The target is signal peptidase complex subunit 2 from Cyberlindnera jadinii.

Target sequence: MNFKTANIHSTQDMRNAVDERLPLVLSTLGYQESFILVDTKLALGYLSVLAAGGAFLLEKKLKFEEGLPYLKLLLLAYFILTSLSWLYQKFVIKNTIYTGKKGKNVVTIGGEVDKYTPEYKLTITVKSEGRDAGSTQEVVLPFTSVFDKYGNLHEGELAAWIKDQLELNEKNK

Starting minibinder: MILEILEKLMKIGEIISFILTFLAFIFLEKHKPEKKKKVLFFLFITAIFEVIYEELYYYPKKKRHQQ

Predicted complex (target, then binder):
Amino acid sequence: MNFKTANIHSTQDMRNAVDERLPLVLSTLGYQESFILVDTKLALGYLSVLAAGGAFLLEKKLKFEEGLPYLKLLLLAYFILTSLSWLYQKFVIKNTIYTGKKGKNVVTIGGEVDKYTPEYKLTITVKSEGRDAGSTQEVVLPFTSVFDKYGNLHEGELAAWIKDQLELNEKNK
Amino acid sequence: MILEILEKLMKIGEIISFILTFLAFIFLEKHKPEKKKKVLFFLFITAIFEVIYEELYYYPKKKRHQQ
């Protein structure tokens, strides 16, 4: 198991290191990562590329008046797809870094960092199948608890911490 | 540092995409086909870069499950 190294003077770099290793840690706890959010965003992106490419090729291949209605439709489609992608990112994905499931439970973890403190604020939402609302818990991971002074991320300590937070969330349902 | 710069570039790319789309509609009405062609080209390139960024950021996470 290789250590992930981060610059301890940059909270964003430490956040990125944790974000990179979190799916592996949760996999050792028995969670399977779900990529539905990422795949949806990518699908919108690919459709946007097709619309933009189609508009460019249409303008290149056809005379102005013959292509005008189709060019307008492609530009409108691109605008709609880009707007949906932006709204999806802002309102659905937001700051989510992990979505996974274990049995009937779906766990969504979002994260934010404060520029001025070495703390990673995690929002852990656990939703059981058949329930209207999930259990949401906001917890703080001190970077000093999982990074050493050389910037190495200790994944075992991260795994223990996240396991404790998930068990606490289960008790507080 | 480099990841922070990339995040800002992606946000700028979204704004650029919206601006280029509006410029394309405007140039369509003003019968300026050479400027319209340039705007559509940059729109296409911007869209490609946005997808490449999403692939590079998220795709390695999916590959780890296959290893």

All structures and effects described here are computational predictions, and none is measured.

## Variant 1

The binder's first helix takes two replacements, Glu4 to Pro and Glu14 to His. The starting design has no reliable pose, so neither glutamate has known contacts. The predicted interface is likely better than the starting one, and this becomes the working design. His14 rests against target Ser85 and Trp86, while Pro4 makes no lasting contact. A ring may suit the tryptophan better than a carboxylate does, though the replacements are not tested separately.

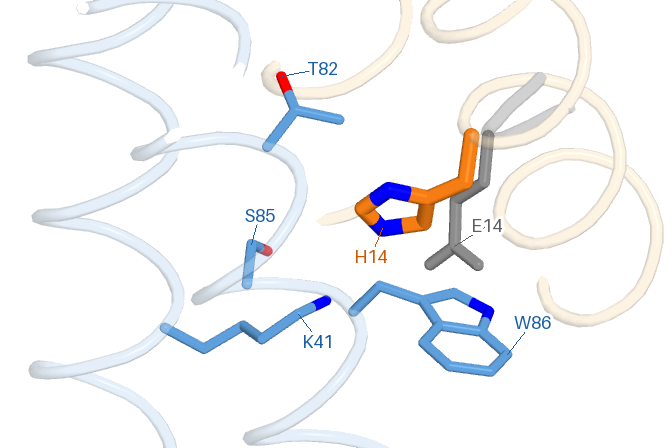
Glu14 to His near target Ser85 and Trp86, with the old side chain gray, the new one orange and target residues blue. Here and below, any dashes link polar atoms that lie close in one sampled model; only those that persist from model to model count as bonds in the text.

## Variant 2

The binder changes Phe18 to Gln, Phe25 to Leu and Phe44 to Gln. Phe18 lies against target Phe79, Thr82, Ser83 and Trp86, Phe25 against Leu75, and Phe44, in the second helix, against Ala52, Gly53 and Phe56. Here the replacements sharply lower predicted binding and are dropped. No dependable pose remains. Losing three rings, two of them to polar amides, probably removes too much hydrophobic surface.

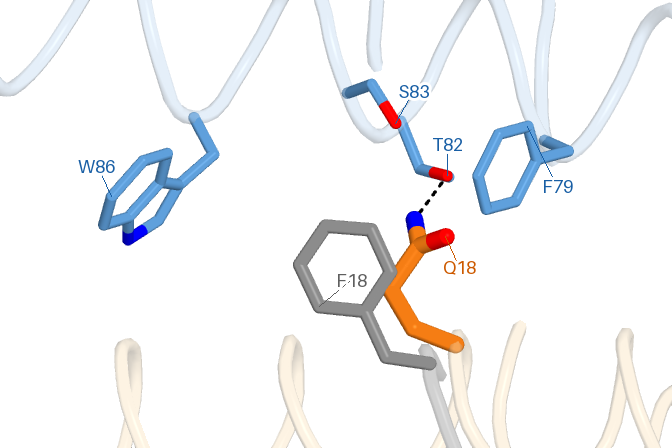
Phe18 to Gln beside target Phe79, Thr82, Ser83 and Trp86.

## Variant 3

The binder takes Leu28 to Pro, Pro33 to Lys and Leu43 to Ile. Leu28 contacts target Leu68 and Lys72, Pro33 grazes Glu59, and Leu43 meets Tyr78. Per the model, the set probably impairs recognition severely, and the working design stays. The binder has no settled placement. Proline inside the first helix is a plausible cause, since it interrupts backbone hydrogen bonding, but the other replacements may contribute.

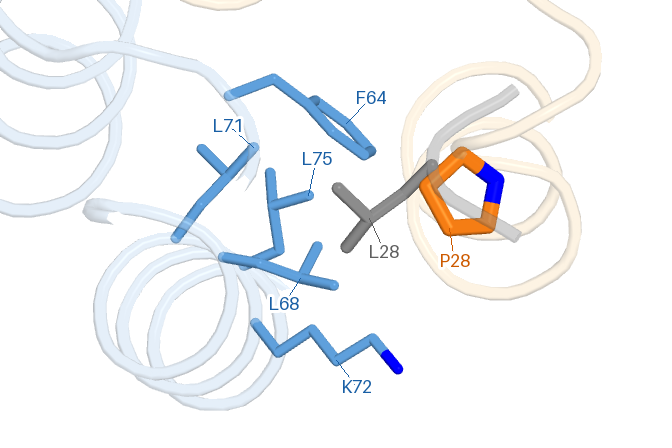
Leu28 to Pro near target Leu68, Leu71 and Lys72.

## Variant 4

Lys36 to Leu alters a residue in the binder's second helix that forms a salt bridge with target Glu59. Against the target, this variant is predicted to perform better, and it becomes the working design. Leu36 nestles against target Phe64 and Leu71, and binder Pro33 also reaches Phe64. Covering this hydrophobic patch seems worth more than the ion pair.

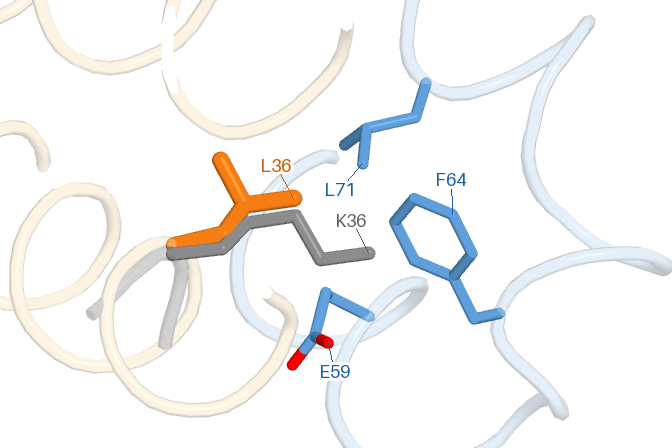
Lys36 to Leu among target Glu59, Phe64 and Leu71.

## Variant 5

Tyr58 to Lys replaces a binder ring that leans on target Val38. With this replacement, modelled binding appears diminished, so tyrosine stays. Lys58 only brushes target Val38 and Gln89. Despite some new contacts elsewhere, binder Phe18 loses target Trp86 and binder His65 loses target Phe35. A flexible, charged chain probably covers the valine less well than a ring.

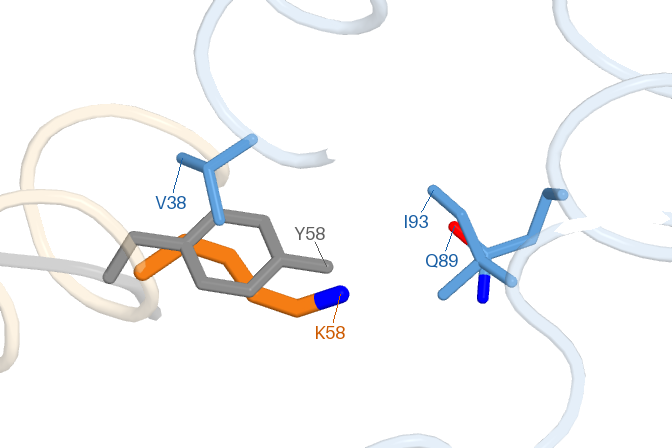
Tyr58 to Lys near target Val38 and Gln89.

## Variant 6

Leu43 to Met changes a second-helix binder residue that touches target Tyr78. It makes predicted binding essentially no different and is not kept. Met43 extends to target Ala52 and Leu75 as well as Tyr78, while binder Ala47 loses Tyr78. The gain and loss may cancel.

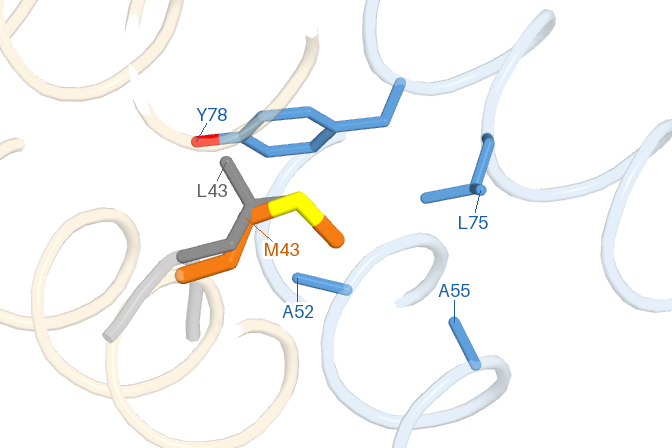
Leu43 to Met beside target Ala52, Leu75 and Tyr78.

## Variant 7

The binder combines Leu28 to Ala, Leu43 to Met and Tyr58 to Phe. The old residues touch, respectively, the target's Leu68, Leu71 and Lys72; its Tyr78; and its Val38. The predicted interface is likely equal to the working design's, which stays. Ala28 only skims target Phe64 and Leu68, Met43 adds Ala52 and Leu75, and Phe58 keeps Val38. A new salt bridge from binder Glu29 to target Lys72 may help offset the smaller residue at 28.

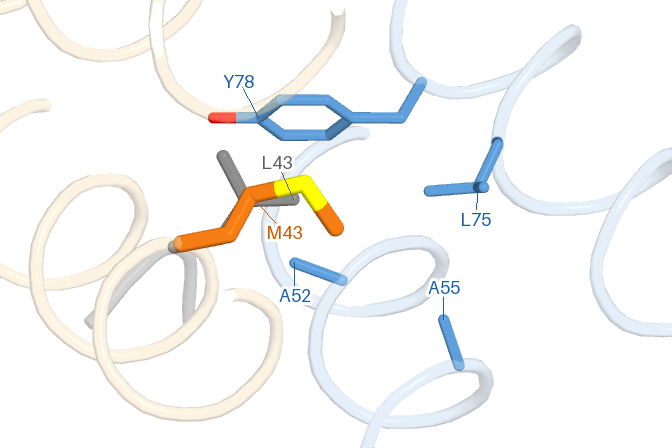
Leu43 to Met with target Ala52, Leu75 and Tyr78.

## Variant 8

Phe41 to Lys affects a binder residue lying against target Phe56. Here the replacement keeps predicted binding steady and is not adopted. Lys41 still touches that ring, probably because its hydrocarbon stem can substitute for part of the phenylalanine.

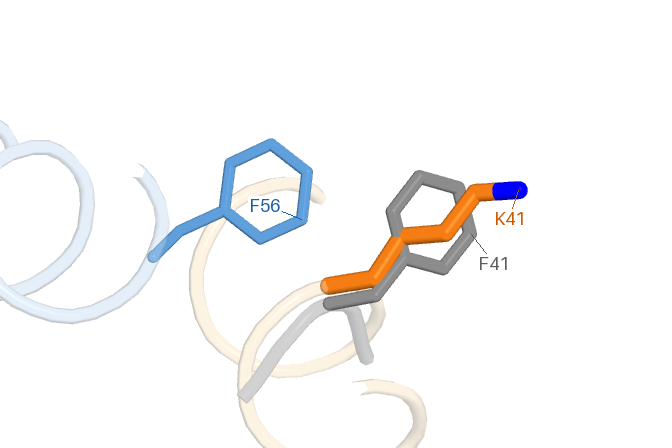
Phe41 to Lys next to target Phe56.

## Variant 9

The binder takes Phe18 to Tyr and Glu54 to Ile. Phe18 contacts target Phe79, Thr82, Ser83 and Trp86, and Glu54 pairs with target Lys41. Per the model, the pair probably leaves recognition intact, and neither is retained. Tyr18 keeps target Phe79 and Thr82 and hydrogen bonds to Ser83, but gives up Trp86. Ile54 trades the salt bridge for packing on target Lys41 and Leu42. The polar and nonpolar exchanges may balance.

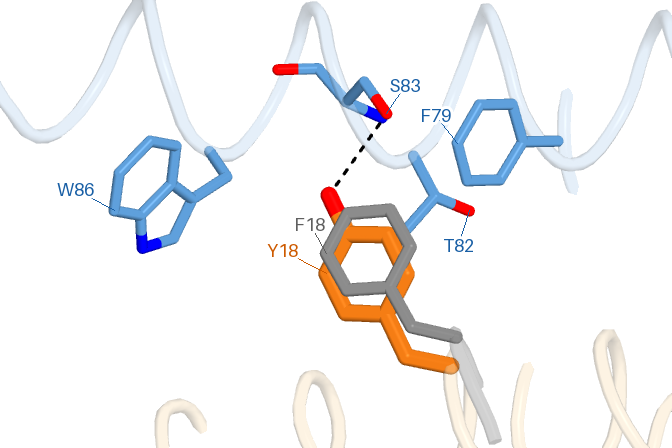
Phe18 to Tyr near target Phe79, Thr82, Ser83 and Trp86.

## Variant 10

Leu43 to Phe puts a ring where the binder's leucine meets target Tyr78. The variant is predicted to perform worse than the working design and is discarded. Phe43 reaches target Ala52, Leu75 and Tyr78, just as methionine does, so the contacts alone do not explain the difference. A rigid ring may fit this space less comfortably than an aliphatic chain.

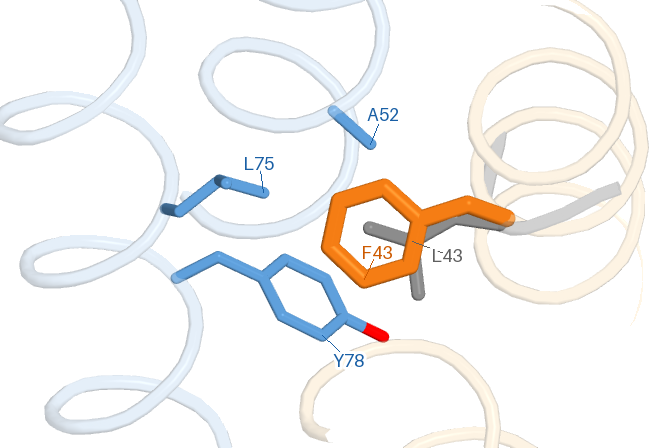
Leu43 to Phe among target Ala52, Leu75 and Tyr78.

## Variant 11

The binder changes His31 to Asn, Lys37 to Arg and Glu54 to Leu. His31, in the loop between helices, touches target Phe64, Lys37 grazes Phe56 and Glu59, and Glu54 pairs with target Lys41. With these replacements, modelled binding appears unaffected, and the working design stands. Asn31 keeps Phe64, Arg37 forms a salt bridge with Glu59, and Leu54 lies on target Lys41 and Leu42. Position 54 again seems able to use packing in place of charge.

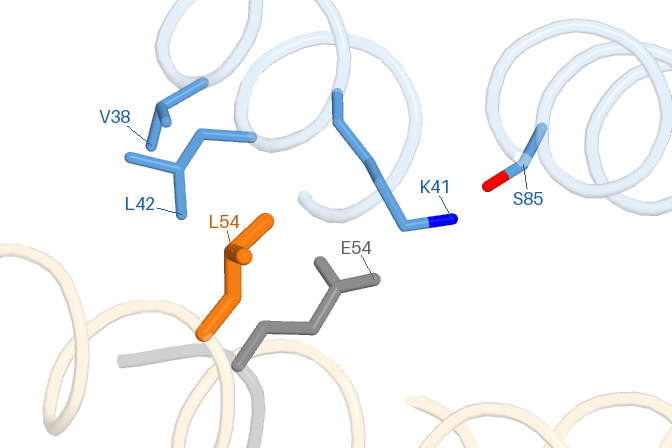
Glu54 to Leu beside target Lys41 and Leu42.

## Variant 12

The binder's second helix takes Glu50 to Asp, Glu55 to Gln and Lys62 to Asn. Glu50 skims target Tyr78, Glu55 touches Leu42 and hydrogen bonds to Tyr46, and Lys62 contacts Phe35 and pairs with Asp39. The set makes predicted binding stronger, giving a new working design. Asp50 and Gln55 preserve the old contacts, while Asn62 only brushes target Val38 and Leu42. Binder Tyr58 gains target Lys41 and a hydrogen bond to Gln89, and binder Lys61 gains Phe35. This end of the helix may settle better, though no single replacement can be credited.

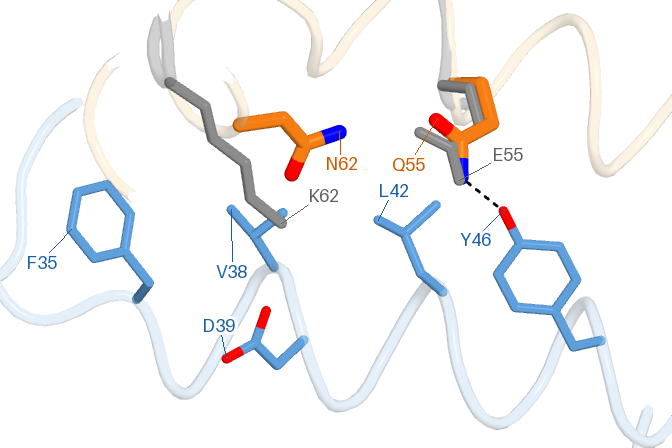
Lys62 to Asn and Glu55 to Gln near target Phe35, Asp39, Leu42 and Tyr46.

## Variant 13

Gln55 to Glu restores the binder's original residue where glutamine touches target Leu42 and hydrogen bonds to Tyr46. The predicted interface is likely better than the working design's, so glutamate carries forward. Both contacts persist, and binder Phe22 gains target Phe79. A carboxylate may accept the tyrosine's hydrogen bond more strongly. This also suggests that the preceding gain comes from Asp50, Asn62 or both.

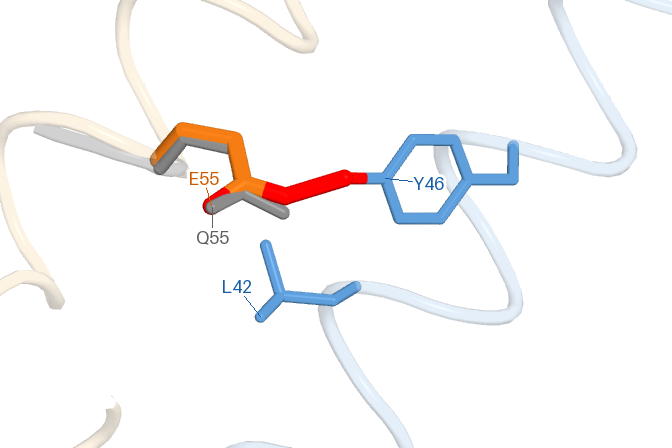
Gln55 to Glu beside target Leu42 and Tyr46.

## Variant 14

Leu23 to Asp and Thr46 to Val change one residue in each binder helix, neither in steady contact with the target. Here predicted binding falls steeply, and both are dropped. The new residues also stay off the target, yet binder His14 loses its hydrogen bond to target Ser85, and binder Leu36 and Leu40 lose target Leu71. The effect looks indirect, perhaps because aspartate, a poor helix former, unsettles the binder.

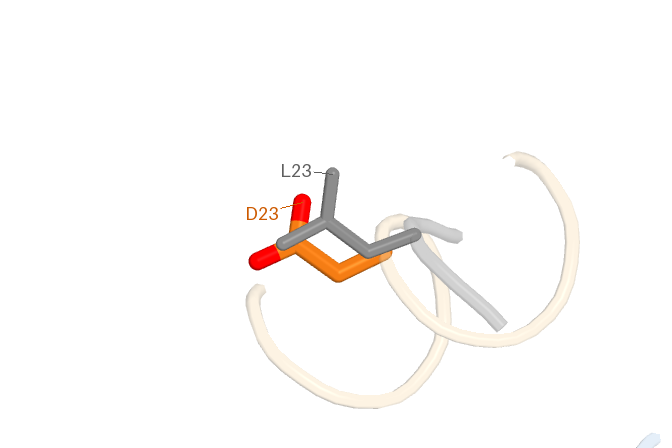
Leu23 to Asp, with no target residue close enough to draw.

## Variant 15

The binder takes Thr21 to Val and Leu43 to Met, whose old side chains touch target Phe79 and Tyr78 respectively. Per the model, the pair probably impairs recognition greatly, and it is not kept. Val21 adds target Tyr78, and Met43 adds Ala52 and Leu75. However, binder His14 loses its bond to target Ser85, Phe44 loses target Phe56, and Val51 loses target Val49. Methionine alone is neutral in an earlier design, so valine or the combination may be shifting the helices.

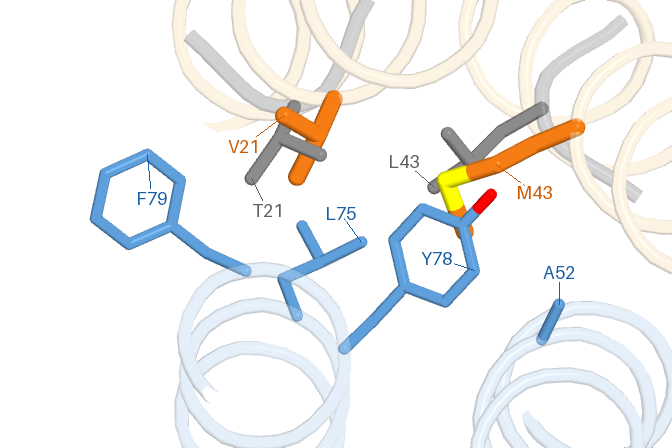
Leu43 to Met and Thr21 to Val near target Leu75, Tyr78 and Phe79.

## Variant 16

The binder changes Lys37 to Arg, Tyr58 to Lys and Arg64 to Gln. Lys37 touches target Glu59. Tyr58 contacts target Val38, Lys41 and Gln89, while Arg64 lies on target Pro23 and Phe35 and pairs with Glu33. The variant is predicted to perform far worse, and the working design stays. Arg37 gains a salt bridge to Glu59, but Lys58 only grazes Gln89 and Gln64 holds no steady contact. Losing two anchors near the binder's C-terminus probably outweighs the added bridge.

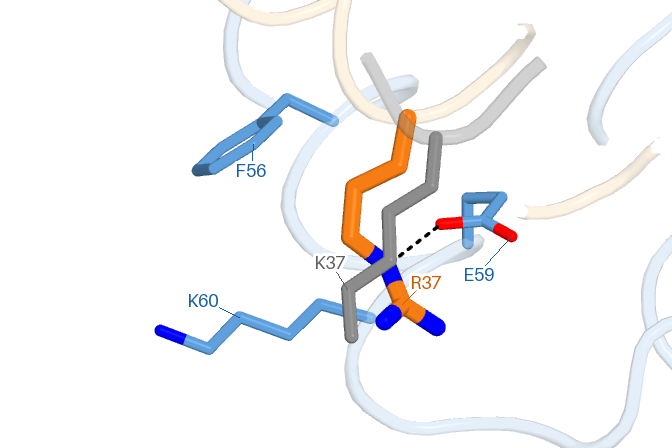
Lys37 to Arg near target Phe56, Glu59 and Lys60.

## Variant 17

The binder pairs Phe41 to Lys with Arg64 to Gln. Phe41 touches target Phe56, and Arg64 engages Pro23, Glu33 and Phe35. With both present, modelled binding appears greatly diminished, so neither is retained. Lys41 keeps target Phe56, but Gln64 disengages, and binder His14 and Phe44 lose contacts too. Since the lysine alone is tolerated earlier, the missing arginine is the likelier cause, though it is not isolated.

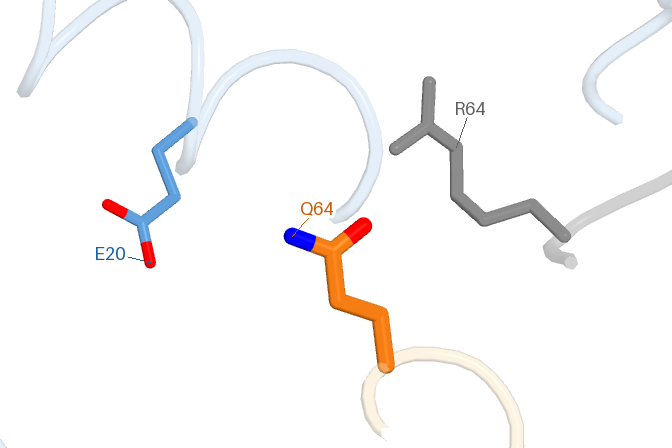
Arg64 to Gln near target Glu20, with the old binder laid onto the new pose.

## Variant 18

Lys37 to Arg alone changes a binder residue resting on target Glu59. It makes predicted binding no different and is not adopted. Arg37 adds a salt bridge to Glu59, whose benefit may be offset by the cost of stripping water from the charges. This points to the other two replacements as the source of variant 16's loss.

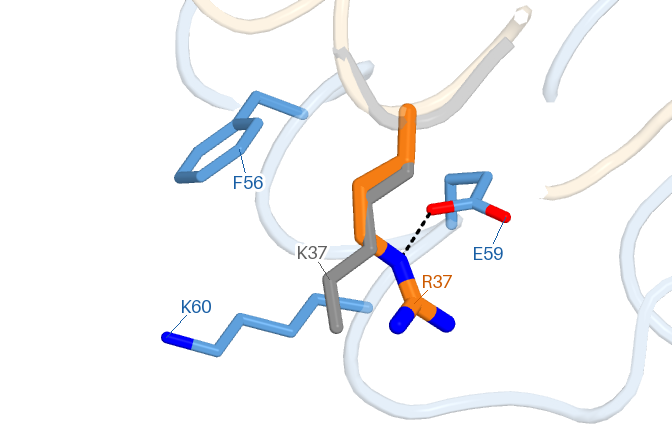
Lys37 to Arg beside target Glu59.

## Variant 19

The binder combines Phe41 to Lys and Tyr58 to Lys. Phe41 touches target Phe56, while Tyr58 lies on target Val38 and Lys41 and hydrogen bonds to Gln89. The predicted interface is likely much worse than the working design's, and both are dropped. Binder Lys41 keeps Phe56. Lys58 keeps the hydrogen bond but loses the packing and sits close to target Lys41. Like-charge repulsion may add to the cost of losing the ring.

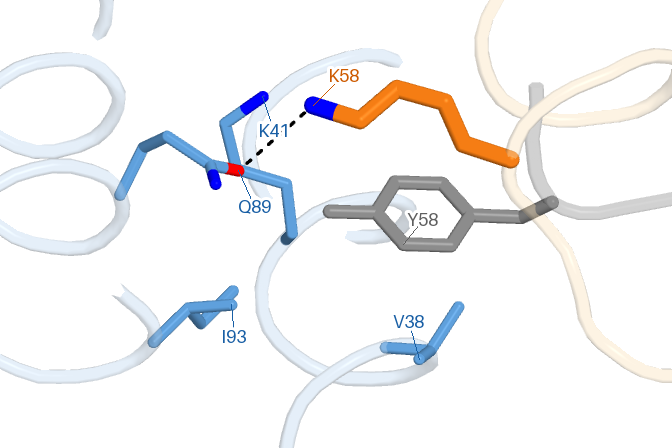
Tyr58 to Lys near target Val38, Lys41 and Gln89.

## The final design

The best design overall is variant 13, which carries Glu4 to Pro, Glu14 to His, Lys36 to Leu, Glu50 to Asp and Lys62 to Asn. It has a confidently modelled interface and is predicted to bind far better than the start.

Final sequence: MILPILEKLMKIGHIISFILTFLAFIFLEKHKPEKLKKVLFFLFITAIFDVIYEELYYYPKNKRHQQ

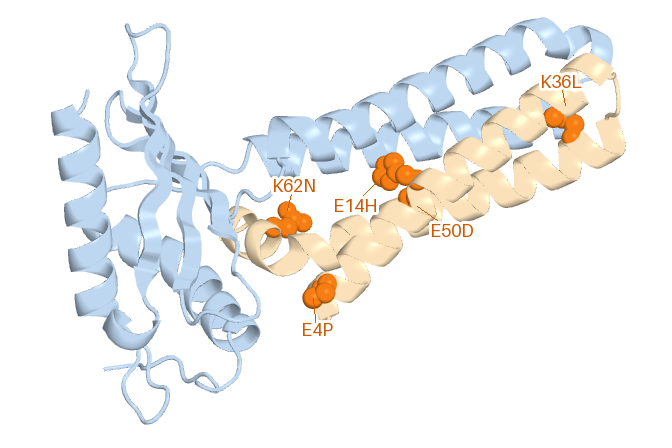
The whole final complex, with the target pale blue, the binder pale orange and side chains that differ from the start as orange spheres.

## What the target wants

The predictions favor two helices presenting a long hydrophobic face. On the binder's first helix, Phe18, Phe22, Phe25 and Leu28 cover the target from Leu68 to Ser83, and His14 meets Ser85 and Trp86. On the second, they favor leucine at 36 against target Phe64 and Leu71, with Leu40 and Phe44 around target Phe56 and an aliphatic chain at 43 beside target Tyr78.

Toward the C-terminus, the favored binder residues are Glu55 for target Tyr46, a ring at 58 for target Val38, and probably Arg64 for target Glu33 and Phe35. Binder positions 37 and 54 appear more permissive.

The predictions argue against lysine at 58, phenylalanine at 43 and stripping several interface rings at once. Proline at 28, valine at 21 and the pairing of Asp23 with Val46 are also suspect, though seen only in combinations. Extra contacts or salt bridges do not reliably raise predicted binding, especially when established packing is lost.